# Designing a minibinder for a SnoaL-like domain-containing protein

The target is a SnoaL-like domain-containing protein.

Target sequence: MGYPRSMTEQTPLTCVLGFVRAIEAGGGAAEVDGFLAEDFTLVEAPHVLAPEGTRRTRDQVLAGAEQSRQVVSNQRFDVRRTTCEGNRVVLEVDWSATLLMNLRYWDAGDTIRARTTSVFEVREGRITSQDSYDCYFTGDEDDADEVQPAAE

Starting binder sequence: NFTDFDFDDIKSLSSTQLKKSDDDDDDDDDEEYLVQYQTLSGELGSLLIRMKGGNSSITKSTSSGTTKSKVSKKEAEKLLDRIYAFMMAVFL

This is the structural model for those sequences.
């Protein structure tokens, strides 16, 4: 047997965690590139900032790593639970970041938070898909605009 | 309503606030944002988003020309919210 290969052989879980930690560290396209398969897609279920959901290609996600640094800082991914079965990884995360600019319910300098669940498929050491379910903490804004529950 | 921007075709965005709605007394709220973008095919463009009450507008500029659309302030705010959501949501 030749000299051993690196002890850093990827599992589906270590691949997904590496991707998340690269983002958390403020990594740009070069830092996240190696985690994503050529055919990677991201799908976001509808949420408060995208009521119809979103779909993004690999190139859009790589560019997003660069551009998100204009919108948020101090990102934290507090992974509460992981579930793995074969090539599928599920992360349950308490996510937070500091806004750099005003956005709808929040002002620059505010900490925004979301509870997320993301489902990843991994093949050959690279992520092929991510489906995310993102529940932002918006609270009951103190607006008078808050209406009663739908009438009956 | 403003539908001349397809987020599915966008590779990257940036946003710069050009005018802040502060603080002089009675000055009308008047904010401007310049959004510069590149499409997946490599085309470049910009959106100039102005939020000023009944005089709100979105000006789209590409190599094919410039088109100004009058919109409500709410429509302009909605577009800007979607832009920042696009820029922010890459990792959730």
């Amino acid at each position: 047997m030749g000299y051993p290969r690196s002890m850093t052989e990827q599992t589906p879980l270590t691949c997904v965690l590496g991707f998340v930690r690269a983002i958390e560290a403020g990594g740009g396209a070069a830092e996240v590139d190696g985690f994503l398969a050529e055919d990677f897609t991201l799908v976001e279920a509808p949420h408060v900032l995208a009521p119809e959901g979103t779909r993004r290609t690999r190139d859009q996600v790589l560019a997003g790593a660069e551009q998100s640094r204009q919108v948020v800082s101090n990102q934290r991914f507090d992974v509460r639970r992981t579930t793995c079965e074969g090539n599928r990884v599920v992360l349950e995360v308490d996510w937070s970041a500091t806004l750099l600019m005003n956005l709808r319910y929040w002002d620059a300098g505010d900490t925004i938070r979301a509870r997320t669940t993301s489902v990843f498929e991994v093949r050959e050491g690279r992520i092929t898909s991510q489906d995310s379910y993102d529940c932002y903490f918006t609270g009951d804004e103190d607006d008078a605009d808050e209406v009663q529950p739908a009438a009956e | 309503n403003f539908t001349d921007f397809d987020f599915d075709d966008i590779k990257s965005l940036s946003s710069t606030q050009l005018k802040k709605s502060d603080d002089d007394d009675d000055d009308d709220d008047d904010e401007e944002y310049l959004v510069q973008y590149q499409t997946l095919s490599g085309e470049l463009g910009s959106l100039l988003i102005r939020m000023k009450g009944g005089n709100s507008s979105i000006t789209k500029s590409t190599s094919s020309g410039t088109t100004k659309s009058k919109v409500s302030k709410k429509e302009a705010e909605k577009l800007l919210d979607r832009i920042y959501a696009f820029m922010m949501a890459v990792f959730l």

All structures and binding effects described here come from prediction, not from measurement.

## 1. Positions 86 and 88

With F to E at position 86 and M to W at position 88, the binder is predicted to grip the target far worse than the starting design, which serves as the first template. Both positions lie in the binder's helix. In the template, F86 rests against target R56 and Q67 and makes a backbone hydrogen bond to R56, while M88 reaches a hydrophobic patch formed by target L49, V71, V72, L103, I112 and Y136.

The new design cannot be placed on the target with confidence. Tryptophan may be too bulky for the patch, or glutamate may be a poor substitute for the ring, but the two effects cannot be separated. Neither change is kept.

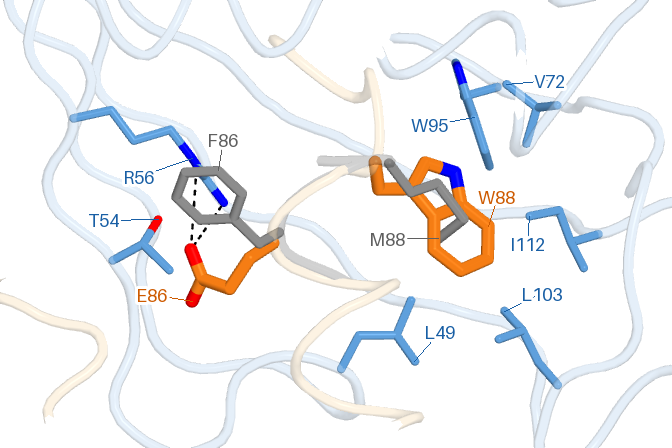
F to E at position 86 and M to W at position 88, near target L49, R56, V72 and L103, with old side chains in gray, new ones in orange and target residues in blue. Dashes in these pictures mark polar contacts in a single prediction; some don't hold up in repeat predictions, and the text doesn't count them.

## 2. Positions 14 and 87

With S to V at position 14 and M to I at position 87, the binder appears in the prediction to bind less tightly. In the template, S14 on the binder's strand only grazes target Q70, whereas the helical M87 lies along target Q67, Q70 and V71.

Again no reliable binding arrangement emerges. Isoleucine branches close to the backbone and may not follow the target's helix as flexible methionine does, though the valine could also be responsible. The template stays as it is.

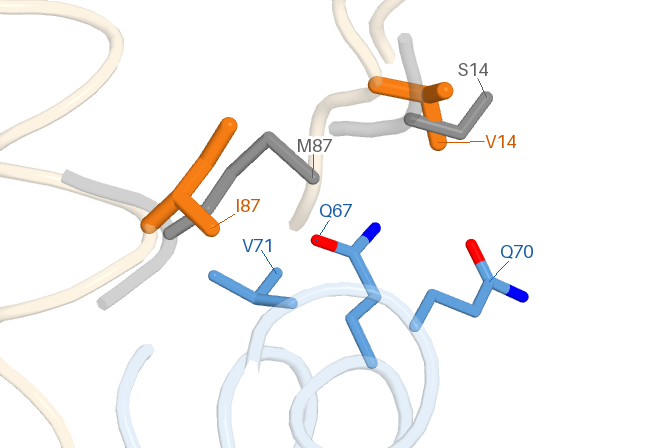
S to V at position 14 and M to I at position 87, with target Q67, Q70 and V71.

## 3. Position 88

Predicted binding is improved by M to L at position 88. Leucine keeps methionine's contacts with target L49, V71 and V72 but no longer reaches L103, I112 or Y136.

A smaller footprint does not in itself explain a gain. Leucine suits a helix and has less conformational freedom to lose on binding, so it may fit the near part of the hydrophobic patch at lower cost. This design becomes the template.

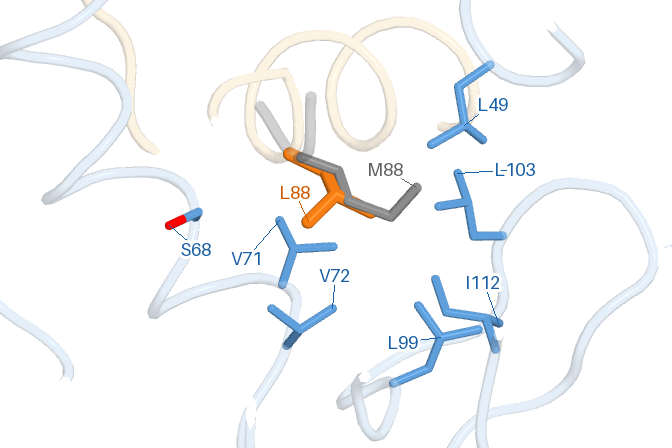
M to L at position 88, among target L49, V71, V72, L103 and I112.

## 4. Positions 85 and 91

The combined effect of A to Y at position 85 and F to P at position 91 is a reduction in predicted target engagement. In the binder's helix, A85 touches only target L49. Tyrosine extends to target H47 and A50 as well, and hydrogen bonds to E44 and H47. In the binder's tail, F91 brushes target E44, F77 and Q130, while proline makes no lasting contact.

Nearby, binder V90 trades target V61 for I23, F86 loses its packing against target R56, and L88 leaves target L49. These losses may outweigh what tyrosine adds, although either change could cause them. Both are dropped.

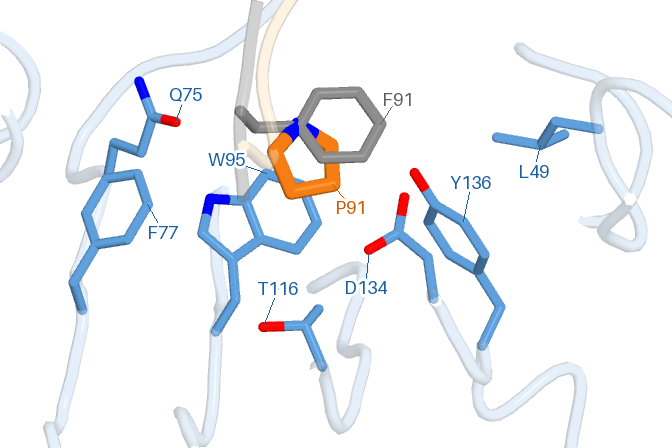
F to P at position 91, with target Q75, F77, W95 and Y136.

## 5. Position 85

It seems from the model that A to L at position 85 is strongly unfavorable to binding. Leucine touches target L49, just as alanine does, and finds no new partner. Binder F86 gains contact with target Q67, but L88 loses target L49, V90 loses target V61, and K11 loses target D59.

The larger side chain probably competes with L88 for space around target L49 and nudges the binder out of position. The template keeps A85.

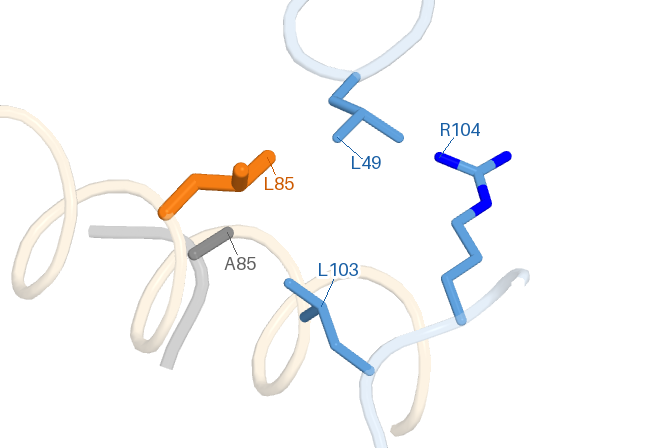
A to L at position 85, beside target L49, L103 and R104.

## 6. Positions 11 and 40

With K to L at position 11 and L to F at position 40, the binder is expected to grip the target better. On the binder's strand, K11 lies against target D59, and leucine covers both D59 and Q60. In a binder loop, L40 touches target Q60, and phenylalanine adds T57. Binder F91 also gains contact with target S68.

These target residues are polar, but their carbon atoms offer a surface that nonpolar side chains can cover. Broader coverage plausibly accounts for the gain, though neither change can be credited alone. Both enter the template.

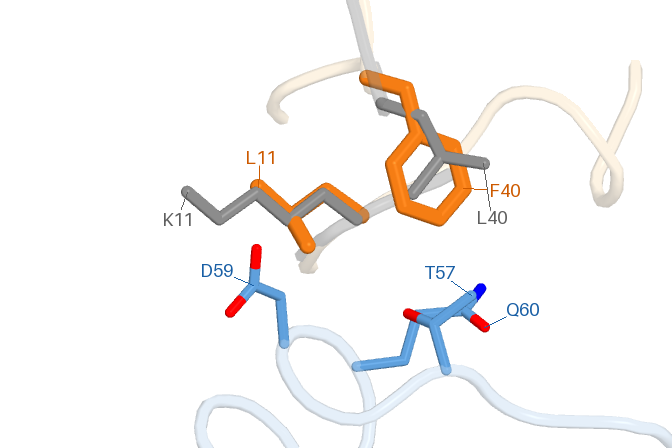
K to L at position 11 and L to F at position 40, with target T57, D59 and Q60.

## 7. Position 15

With S to V at position 15, the modelled binder appears to bind much less tightly. S15, on the binder's strand, makes a backbone hydrogen bond to target Q70. Valine loses the bond and only skims Q70. Farther away, binder L88 loses contact with target W95, and F91 with target I23.

Valine has the same backbone groups as serine, so the effect is probably indirect: a larger, nonpolar side chain may shift the strand out of bonding position. S15 stays.

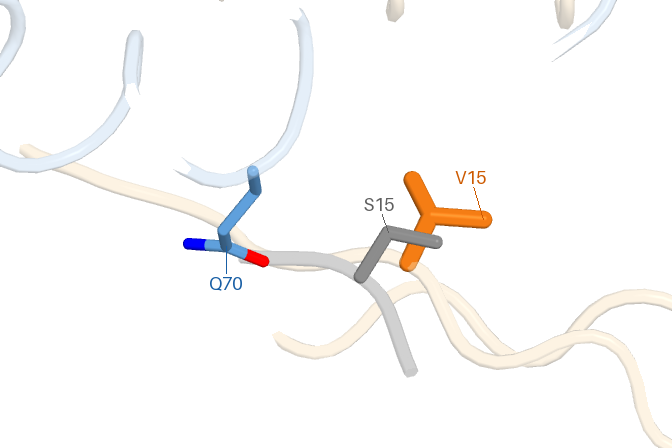
S to V at position 15, next to target Q70.

## 8. Position 85

Predicted binding is impaired by A to Y at position 85, this time made alone. Where alanine touches only target L49, tyrosine lies against H47, L49 and A50 and hydrogen bonds to E44, H47 and T54. However, binder L88 loses target L49.

That loss accompanies both leucine and tyrosine at position 85, which suggests that a small residue here leaves room for L88. Tyrosine's hydrogen bonds may be why it costs less than leucine did. The change is not kept.

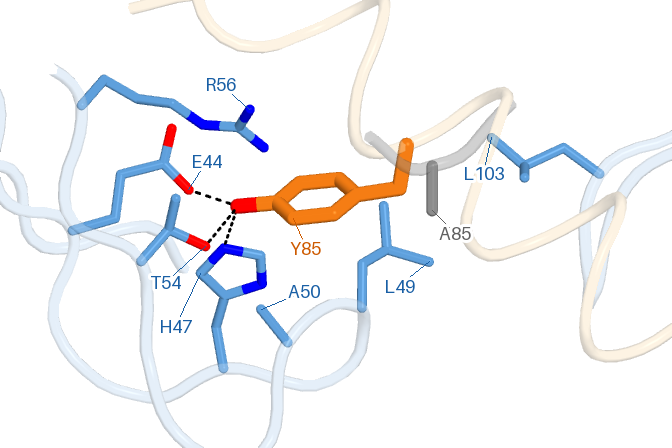
A to Y at position 85, among target E44, H47, L49, A50 and T54.

## 9. Position 81

The effect of D to K at position 81 is a large drop in computed target engagement. From the binder's helix, D81 forms a salt bridge with target R104 and a hydrogen bond to its backbone. Lysine holds no stable contact with the target.

Reversing the charge removes both interactions and puts a positive group near the arginine, which likely explains the size of the drop. D81 remains.

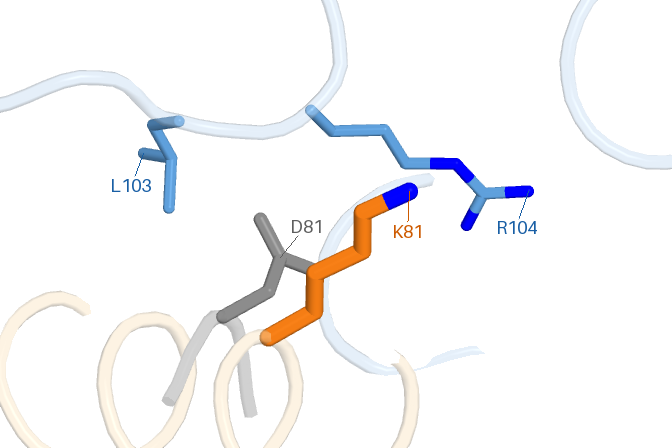
D to K at position 81, with target L103 and R104.

## 10. Position 15

S to H at position 15 seems highly unfavorable to predicted binding. The backbone hydrogen bond from S15 to target Q70 disappears, histidine finds no consistent partner, and binder L88 loses target V71.

Histidine is polar and valine is not, yet both break the same bond. Their greater size is the likelier common cause. The template keeps serine.

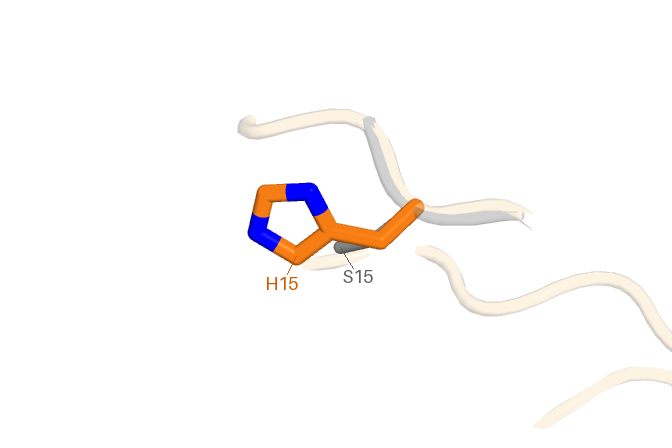
S to H at position 15, with the old binder laid onto the new pose and no target residue close enough to be drawn.

## 11. Position 8

With D to N at position 8, the binder is predicted to grip the target about the same. This loop residue makes a backbone hydrogen bond to target Q60 in the starting design, but it has no lasting target contact in the current template, and neither does asparagine.

Removing a charge that is not engaged with the target appears to matter little. The change is not carried forward.

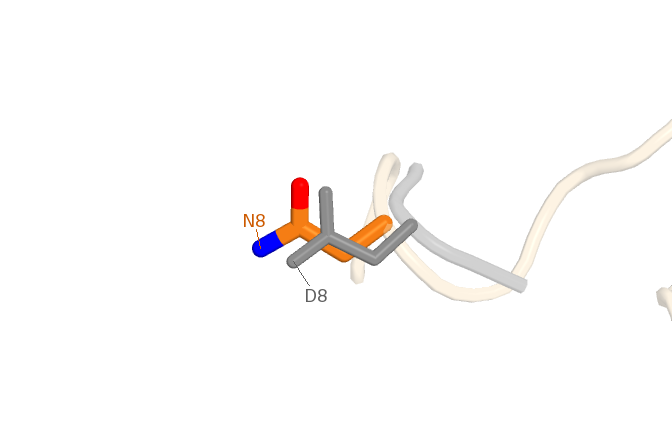
D to N at position 8, with no target residue near enough to be drawn.

## 12. Position 89

With A to G at position 89, the binder appears in the model to bind just as tightly. Just past the binder's helix, A89 lightly touches target E44 and H47, and glycine lightly touches E44 and R56.

The methyl group seems to contribute little, and removing it brings no clear benefit. The template retains A89.

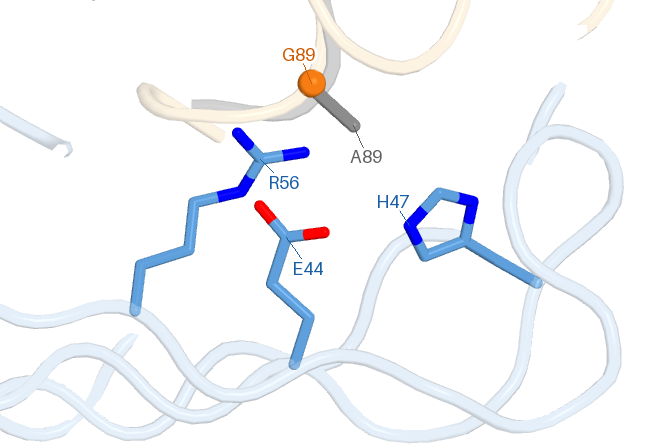
A to G at position 89, near target E44, H47 and R56.

## 13. Positions 2 and 91

Predicted binding is impaired by F to L at position 2 together with F to P at position 91. Neither residue at position 2, in a binder loop, stays in contact with the target. In this template, F91 nestles among target I23, S68, Q75 and F77, whereas proline only brushes F77. Binder M87 gains a hydrogen bond between its backbone and that of target S68.

Losing the aromatic ring, and stiffening the tail with proline, is the likelier cause, but the change at position 91 is never made alone. Neither change is kept.

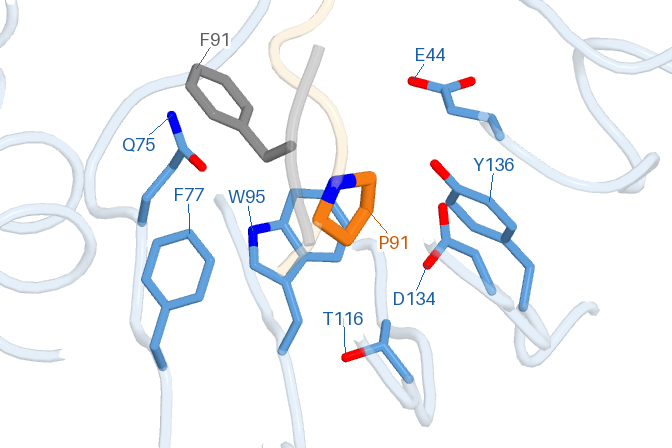
F to P at position 91, with target E44, Q75, F77 and W95.

## 14. Position 84

The effect of Y to D at position 84 is sharply reduced target engagement in the prediction. Y84, in the binder's helix, rests against target V71 and M101. Aspartate instead contacts target L103 and R104 and hydrogen bonds to the R104 backbone, and the binder shifts on the target.

Binder L11 leaves target D59 and Q60 for A63, and S15 loses its bond to target Q70. Binder F7 gains a backbone hydrogen bond to target Q60, and F40 gains contact with target D59, but these evidently do not compensate. The tyrosine ring probably helps seat the helix on a nonpolar surface that a short, charged side chain cannot cover. Y84 stays.

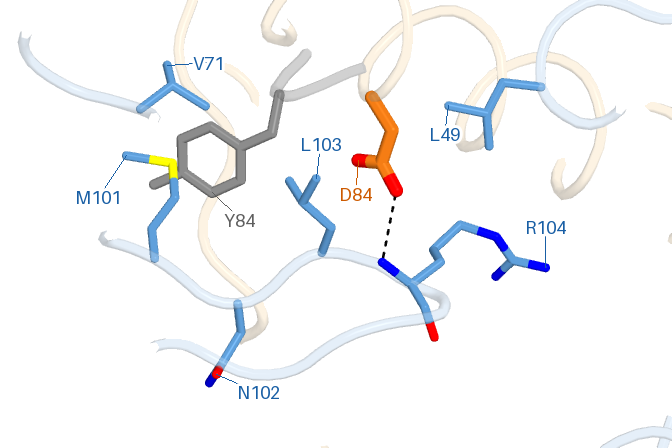
Y to D at position 84, with target V71, M101, L103 and R104.

## 15. Position 90

It seems from the prediction that V to G at position 90 is favorable to binding. In the binder's tail, V90 lies against target V61 and G64. Glycine gives up this packing and makes a backbone hydrogen bond to target E44.

Without a side chain, the tail can probably approach the target's strand more closely or bend in a way that valine resists. The change is carried forward.

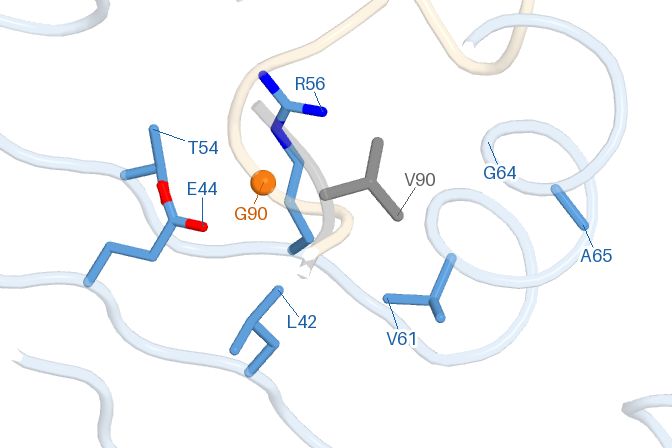
V to G at position 90, with target E44, R56, V61 and G64.

## The final design

Design 15 is the best overall. It is predicted to bind far better than the starting design, with a confidently modelled interface. It carries K to L at position 11, L to F at position 40, M to L at position 88 and V to G at position 90.

Final binder sequence: NFTDFDFDDILSLSSTQLKKSDDDDDDDDDEEYLVQYQTFSGELGSLLIRMKGGNSSITKSTSSGTTKSKVSKKEAEKLLDRIYAFMLAGFL

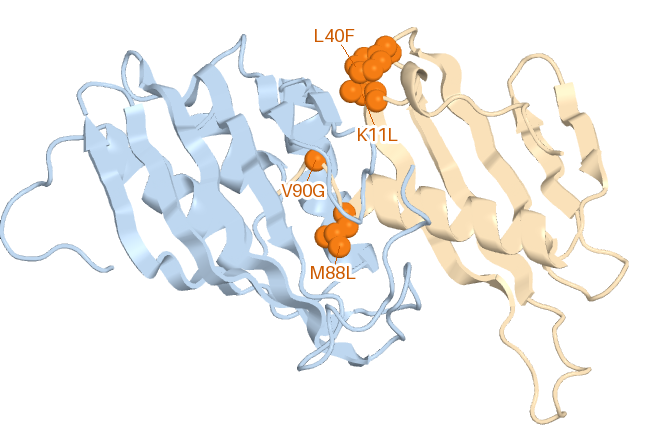
The whole final complex, with the target in pale blue, the binder in pale orange and the side chains that differ from the start as orange spheres.

## What the target wants from a binder

The predictions favor a binder whose helix and tail carry most of the nonpolar contact. Y84 covers target V71 and M101, and a leucine at position 88 meets target L49, V71 and V72. An acidic residue at position 81 pairs with target R104. F86 lies against target R56 and M87 along target Q67, Q70 and V71, though these two are only ever changed alongside other positions.

In the tail, the predictions favor glycine at position 90, whose backbone bonds to target E44. In the final model, F91 occupies a site lined by target I23, V61, G64, A65 and S68, including the surface that V90 used to touch. L92 rests against target W95 and Y136 and makes a backbone hydrogen bond to Q130.

Along the target's helix, the backbones of binder I10, L13 and S15 bond to target Q60, Q67 and Q70, respectively. The predictions favor a small serine at position 15, and the pair L11 and F40 over target T57, D59 and Q60. Positions 8 and 89 tolerate the conservative changes tried.

The predictions disfavor larger side chains at positions 15 and 85, a positive charge at 81 and aspartate at 84. Tryptophan at 88, glutamate at 86, isoleucine at 87, valine at 14, leucine at 2 and proline at 91 are suspect, but only as members of paired changes. In these models, added contacts are a poor trade when they displace ones that already seat the binder.